The target is a DsrE family protein, and the binder is a 117-residue nanobody.

Target sequence: MRLGIIISQTNPETNWNAFRLANFAIKEGDEVKIFLIGEGVEYEASNSEKFNIQEQVAEFLKSDKAEIMACGTCLKLRKQEETNTCPMSTMKDLYTLIRECDKILTF

Starting nanobody: EVQLVESGGGLVQPGRSLTLSCAASGSISGNDLDGWYRQAPGKQRELVAAIYRTVILYADSVKGRFTISRDNAKNSIYLQMNSLRPEDTALYYCARIVAFAPGSRYWGQGTQVTVSS

A model of the two together, with the target as the first chain:
Amino acid sequence: MRLGIIISQTNPETNWNAFRLANFAIKEGDEVKIFLIGEGVEYEASNSEKFNIQEQVAEFLKSDKAEIMACGTCLKLRKQEETNTCPMSTMKDLYTLIRECDKILTF
Amino acid sequence: EVQLVESGGGLVQPGRSLTLSCAASGSISGNDLDGWYRQAPGKQRELVAAIYRTVILYADSVKGRFTISRDNAKNSIYLQMNSLRPEDTALYYCARIVAFAPGSRYWGQGTQVTVSS
Repeated sequence: MRLGIIISQTNPETNWNAFRLANFAIKEGDEVKIFLIGEGVEYEASNSEKFNIQEQVAEFLKSDKAEIMACGTCLKLRKQEETNTCPMSTMKDLYTLIRECDKILTF
Repeated sequence: EVQLVESGGGLVQPGRSLTLSCAASGSISGNDLDGWYRQAPGKQRELVAAIYRTVILYADSVKGRFTISRDNAKNSIYLQMNSLRPEDTALYYCARIVAFAPGSRYWGQGTQVTVSS
């Protein structure tokens, strides 16, 4: 199936588990799209050895069934730089994700 | 757009070493996974090694023999391959996977590594 995951917060255990679920779904043969919105664009902010979010993200990104998108306005509000090599996602991309995924989860 | 150019492949005997290099063009965002993949004839492309932030991943078949590194100042990715075996024979691809850009998986043209007596 096509699984959509929306991440809107920076809680380390919550985000660690969100990516663990995403990685499990990839192993089951699913396509997984993650959309970062609001504070969720800082999803790695509380990365730690106990909740190693970076490890889960690396595992996720190595799969060609995996996508991460981030709200461009939300990144800009946090003074994160836009570049031509790092295109940012819009509300149209989020809407398309919602219409096209079989299941949508929010964390 | 990112362009990736591999070099350093060749024909070597089992037990020898090679260093693969990948020169990348384009900006480094800090949200990229950089890696080496390989594809043997008739097989699927597989991850060999990758770097994402401080995390380094290796395929089980190469752990302890291969070392990936990245030089951000030179925008270059390296794969040191030691104790090469015939089963390491493959076309090796450098890859850059941009985290916030779906469908922005960039690949080099590949460099052939052949391990044979």

The site spans a helical surface of the target, including Y43, E44 and the stretch from Q54 to K62, along with the strand from A66 to A70 and nearby loops. Residues are numbered sequentially along each chain, not by an antibody scheme. All structures and outcomes here are computed rather than measured, so real binding may differ.

Each round mutates the baseline, meaning the best design so far. Mutations are always in the nanobody, whose binding loops are CDR1, CDR2 and CDR3.

## Round 1: S27 and L57

Does the S27->G, L57->Y variant gain or lose predicted affinity?

Result: It loses predicted affinity. In the baseline, L57 of CDR2 rests against the target's A58, while S27 has no stable contact. The variant cannot be placed reliably on the target. Tyrosine may be too bulky here, or glycine may loosen CDR1.

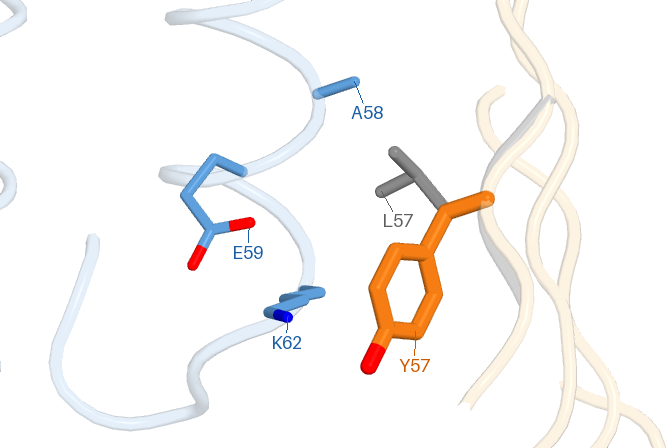
L57->Y overlaid on the baseline pose near target A58, E59 and K62, with the old side chain gray, the new one orange and target residues blue. In every panel, a dashed line is a polar contact in that particular model; the text follows the consensus of the predictions, so the two can differ.

## Round 2: I97 and F100

Would I97->Y with F100->I help or hurt?

Result: Hurt, by prediction. In CDR3, I97 grazes target L61, and F100 sits in a largely hydrophobic patch of target L36, Y43, I68, A70 and C86. Isoleucine may fit that patch poorly, but there is no trustworthy pose to check.

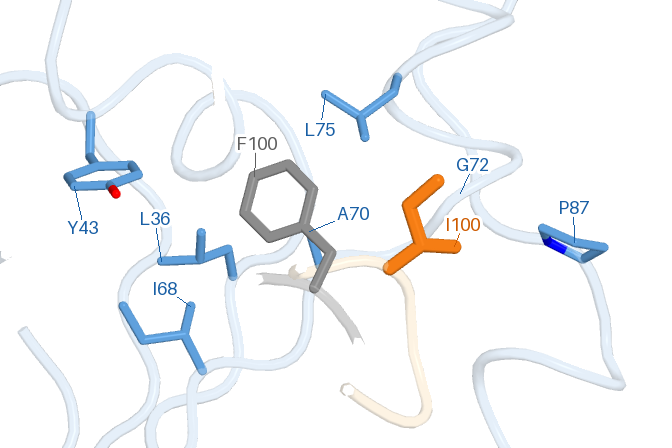
F100->I among target L36, Y43, I68 and A70.

## Round 3: I97 and A99

Should we expect I97->M and A99->F to leave binding intact or change it?

Result: Expect a change for the worse. Both original residues touch target L61, I97 only lightly. The variant's placement is uncertain, perhaps because a phenyl ring cannot fit where alanine does.

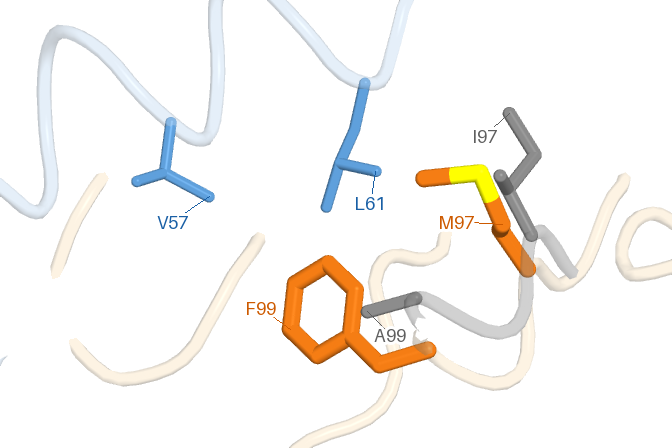
A99->F and I97->M overlaid on the baseline pose beside target V57 and L61.

## Round 4: Y52 and V98

Is the Y52->R, V98->I version a better binder than the baseline?

Result: No, it is predicted to be poorer, and finds no convincing pose. V98 has no regular partner, but Y52 in CDR2 hydrogen-bonds to target Y43 and E44 and lies against Q54, V57, A58 and L61. Flexible, charged arginine probably cannot reproduce that ring's fit.

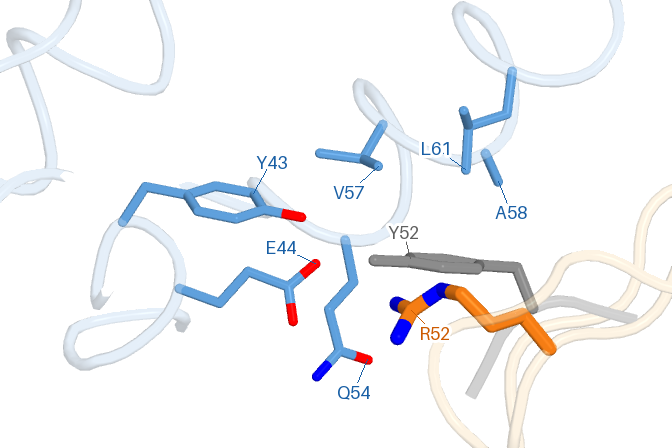
Y52->R overlaid on the baseline pose near target Y43, E44 and L61.

## Round 5: Y52 and A101

What do Y52->G and A101->P mean for binding?

Result: Reduced predicted binding, with no dependable pose. Glycine removes the tyrosine's ring and hydroxyl altogether. Proline may also distort CDR3, where A101 brushes target I68 and P87.

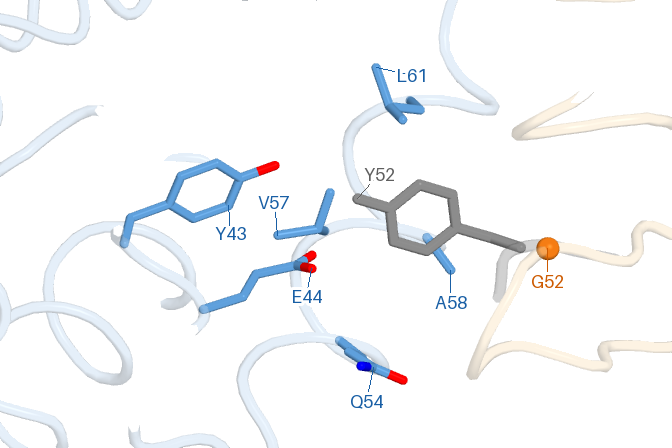
Y52->G overlaid on the baseline pose near target E44, V57 and A58.

## Round 6: T54 and R105

Is affinity gained or lost with T54->Y and R105->V?

Result: It is predicted to be lost. The binder's T54 hydrogen-bonds to the target's Q54, and R105 to the backbone of target L61, S63 and A66. A valine side chain cannot make such bonds, which may be why the variant has no clear pose.

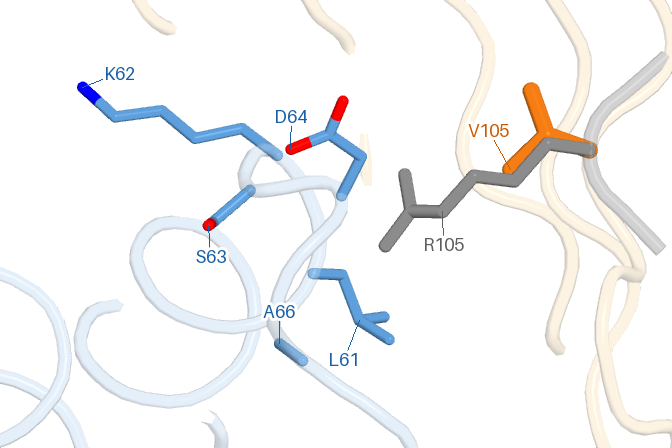
R105->V overlaid on the baseline pose beside target L61, S63, D64 and A66.

## Round 7: S29 and V98

Do S29->R and V98->P help or hurt the interaction?

Result: Neither, really, in the prediction. Position 29 trades a faint touch on target C86 for one on N84, and P98 just reaches L61. The binder's P102 also loses its packing against target M69. Both mutated positions seem peripheral, and the starting design remains the baseline.

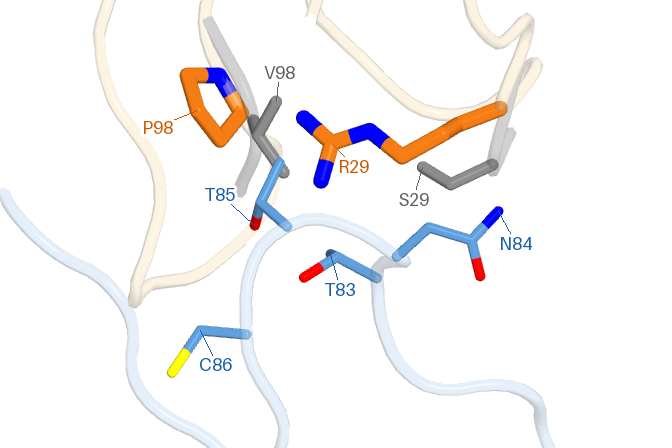
S29->R and V98->P with target T83, N84, T85 and C86.

## Round 8: R53 and R105

Will R53->H and R105->G preserve binding or alter it?

Result: Modelled binding changes for the worse, and the pose becomes unreliable. R53 forms a salt bridge with target E44, which shorter, mostly neutral histidine is unlikely to keep. Glycine at 105 removes the side chain that reaches the target's backbone. Either loss could be responsible.

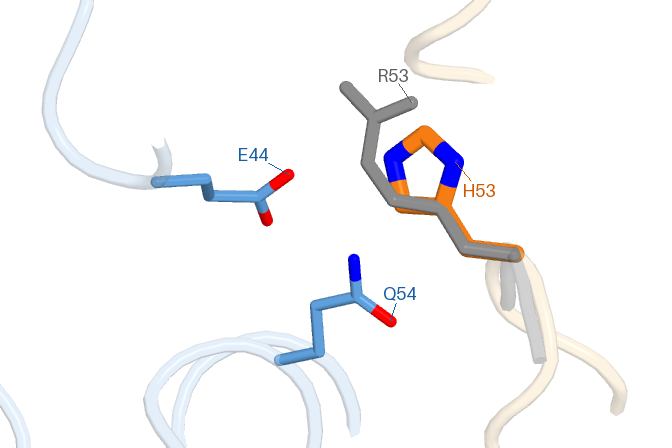
R53->H overlaid on the baseline pose beside target E44 and Q54.

## Round 9: F100 and G103

Do F100->S and G103->R make a better binder?

Result: No, a poorer one is predicted. Serine gives up F100's hydrophobic bulk, and arginine replaces a glycine that skims target E67. Without a credible pose, the contacts cannot settle the cause.

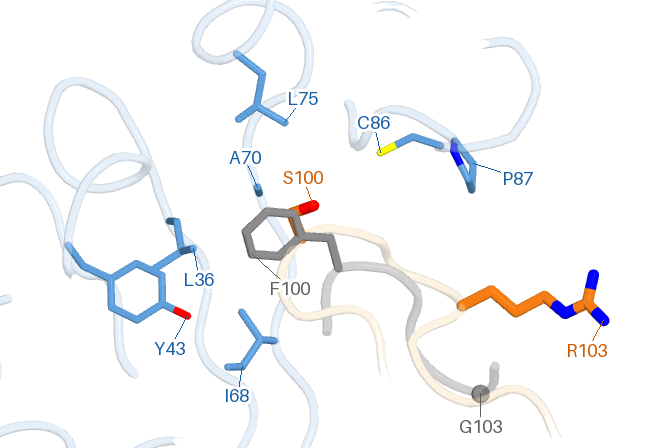
F100->S and G103->R with target L36, Y43, I68 and A70.

## Round 10: L33 and A101

What is the binding consequence of L33->F and A101->R?

Result: Enhanced predicted binding, and both mutations join the baseline. In CDR1, F33 keeps leucine's contacts with target A58 and L61 and adds K62, so the ring plausibly covers more of the helix. R101, like the alanine before it, touches the target only lightly, now at E67, I68 and M69.

Elsewhere, L57 gains contact with target K62, and F100 forms a backbone hydrogen bond with target A70. Neither mutation can take the credit alone.

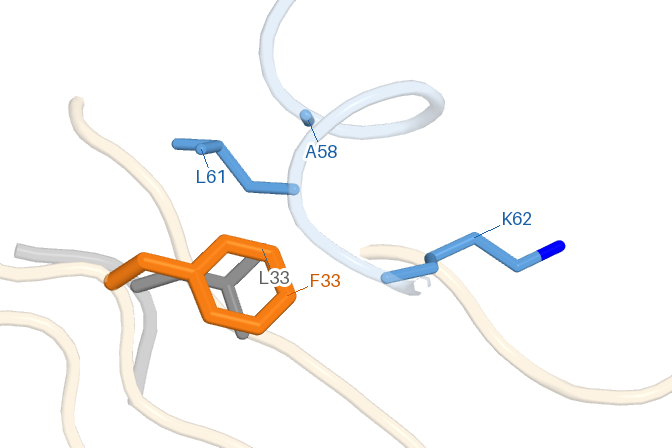
L33->F beside target A58, L61 and K62.

## Round 11: I97 and P102

Does the I97->V, P102->A variant gain or lose affinity?

Result: It gains predicted affinity and becomes the baseline. Valine eases away from target L61, and A102 keeps proline's contact with target M69 but not D93. Meanwhile, F100 picks up target L75 and R101 picks up C86. The smaller residues may let CDR3 settle more comfortably.

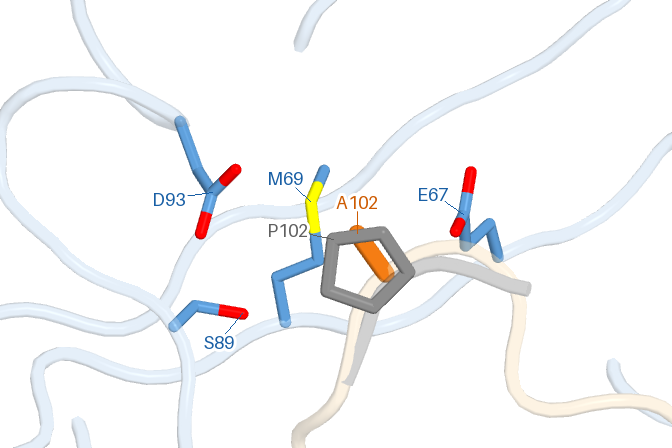
P102->A near target E67, M69, S89 and D93.

## Round 12: A99 and F100

Would A99->P with F100->G help or hurt?

Result: Help, according to the prediction, and both carry forward. F100's packing against target L36, A70 and L75 disappears. Instead, G100 makes backbone-to-backbone hydrogen bonds with target I68 and A70, and also bonds to S89. P99 grazes target Y43, L61 and I68, where A99 had by now no lasting contact.

Glycine probably lets the loop lie close enough to pair with the target's strand, while proline may steady its shape. The isoleucine and serine tried earlier might obstruct that approach, though they came with other mutations.

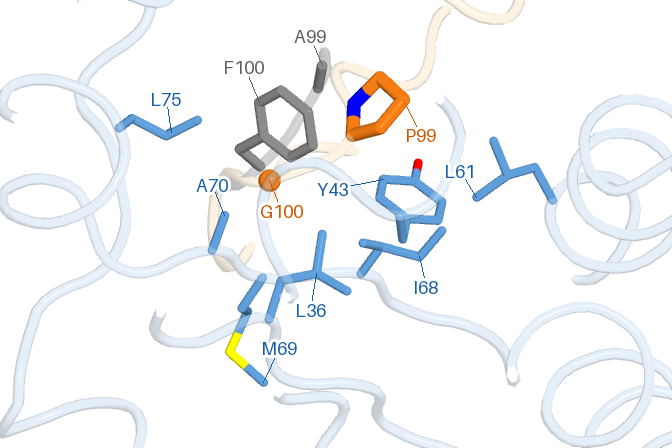
F100->G and A99->P near target Y43, L61, I68 and A70.

## Round 13: G26 and R105

Should G26->A and R105->W leave binding intact or change it?

Result: Predicted binding becomes far worse. W105 lies against target K62, S63 and D64 but loses arginine's hydrogen bonds to the L61 and S63 backbone. A26 newly brushes target T85, while V2 gains packing on T85 and P99 on L61. The extra packing apparently cannot replace those bonds.

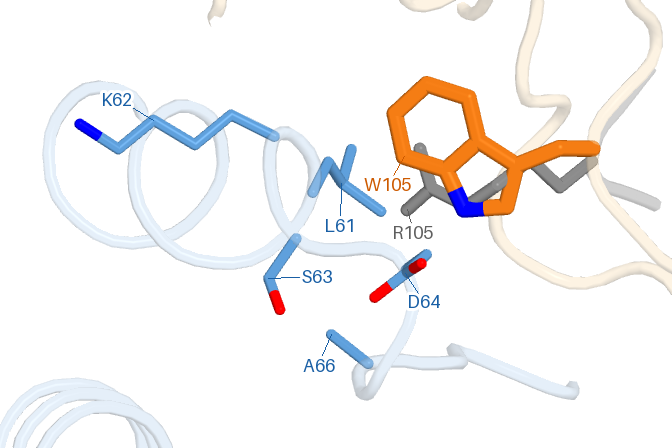
R105->W beside target L61, K62, S63 and D64.

## Round 14: G100 and R101

Is the G100->M, R101->D version the better binder?

Result: No, it is predicted to be much poorer. Methionine reaches target L36 and Y43, but glycine's backbone bonds vanish. Aspartate loses R101's contacts with target C86 and P87. This fits the idea that strand pairing is worth more here than hydrophobic filling, although the charge reversal may also matter.

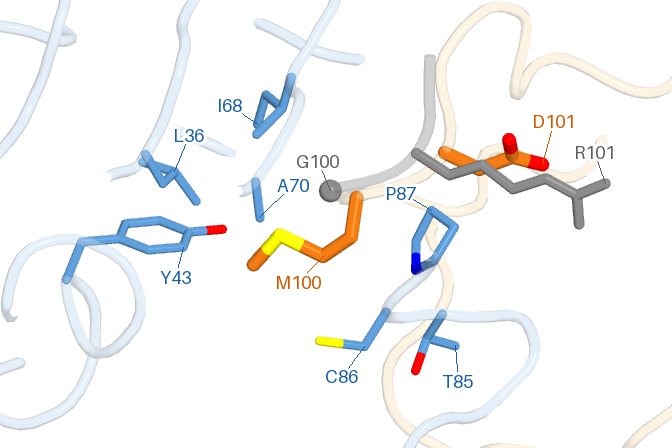
G100->M and R101->D with target L36, Y43, C86 and P87.

## Round 15: V55 and R105

How do V55->K and R105->N affect binding?

Result: Predicted binding is greatly reduced, and no reliable pose emerges. V55 nestles against target Q54, E55 and A58, where lysine may fit badly despite the nearby negative charge. Asparagine can donate hydrogen bonds but probably lacks arginine's reach.

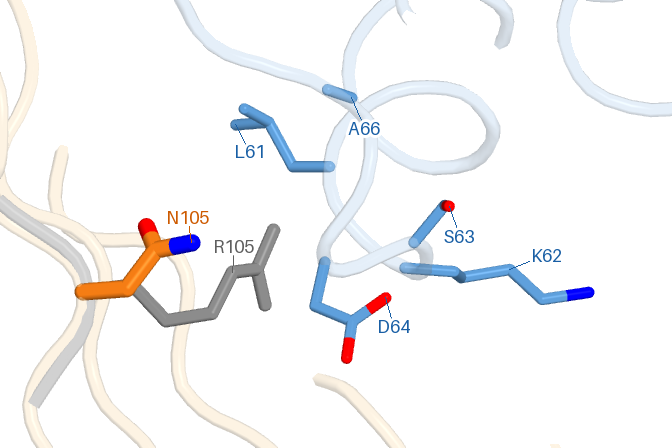
R105->N overlaid on the baseline pose near target L61, S63 and D64.

## Round 16: V98 and S104

Does affinity rise or fall with V98->I and S104->G?

Result: Predicted affinity rises, and both are kept. Neither original residue has a steady partner, whereas I98 grazes target I68 and G104 grazes E67. A102 gains contact with target D93, while V55 loses E55. These small shifts do not clearly explain the gain.

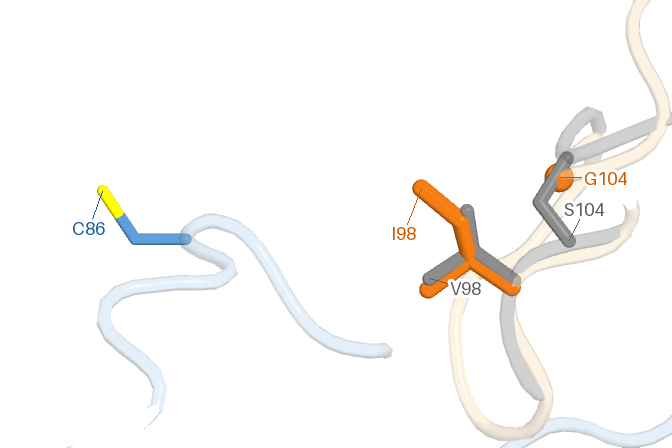
V98->I and S104->G with target C86.

## What the target wants

The best design comes from round 16 and is predicted to bind far better than the start. It carries L33->F, I97->V, V98->I, A99->P, F100->G, A101->R, P102->A and S104->G.

Final sequence: EVQLVESGGGLVQPGRSLTLSCAASGSISGNDFDGWYRQAPGKQRELVAAIYRTVILYADSVKGRFTISRDNAKNSIYLQMNSLRPEDTALYYCARVIPGRAGGRYWGQGTQVTVSS

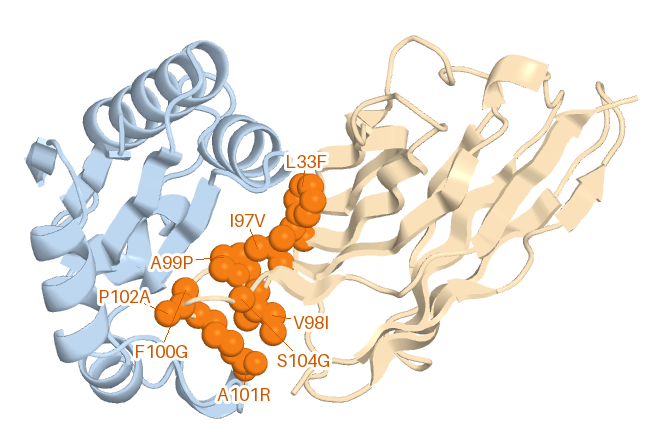
The final complex, with the target pale blue, the binder pale orange and side chains that differ from the start as orange spheres.

On the helical surface, the predictions favor aromatic and aliphatic side chains: F33, Y52, V55 and L57 together cover target A58, L61 and K62, with framework Y37 and L47 also holding K62. Target E44 takes a hydrogen bond from Y52 and a salt bridge from R53.

Along the strand, they favor a CDR3 with small residues and an accessible backbone. G100 bonds to target I68, A70 and S89, A102 rests on M69 and D93, and G103 bonds to E67. Long hydrogen-bond donors reach the target's backbone, R101 at P87 and R105 at L61 and S63.

The predictions argue against replacing Y52, R53 or R105, putting lysine at 55 or tyrosine at 57, and restoring bulk at 100 once the backbone pairs there. Because every mutation came with a partner, each of these single-position lessons remains an inference.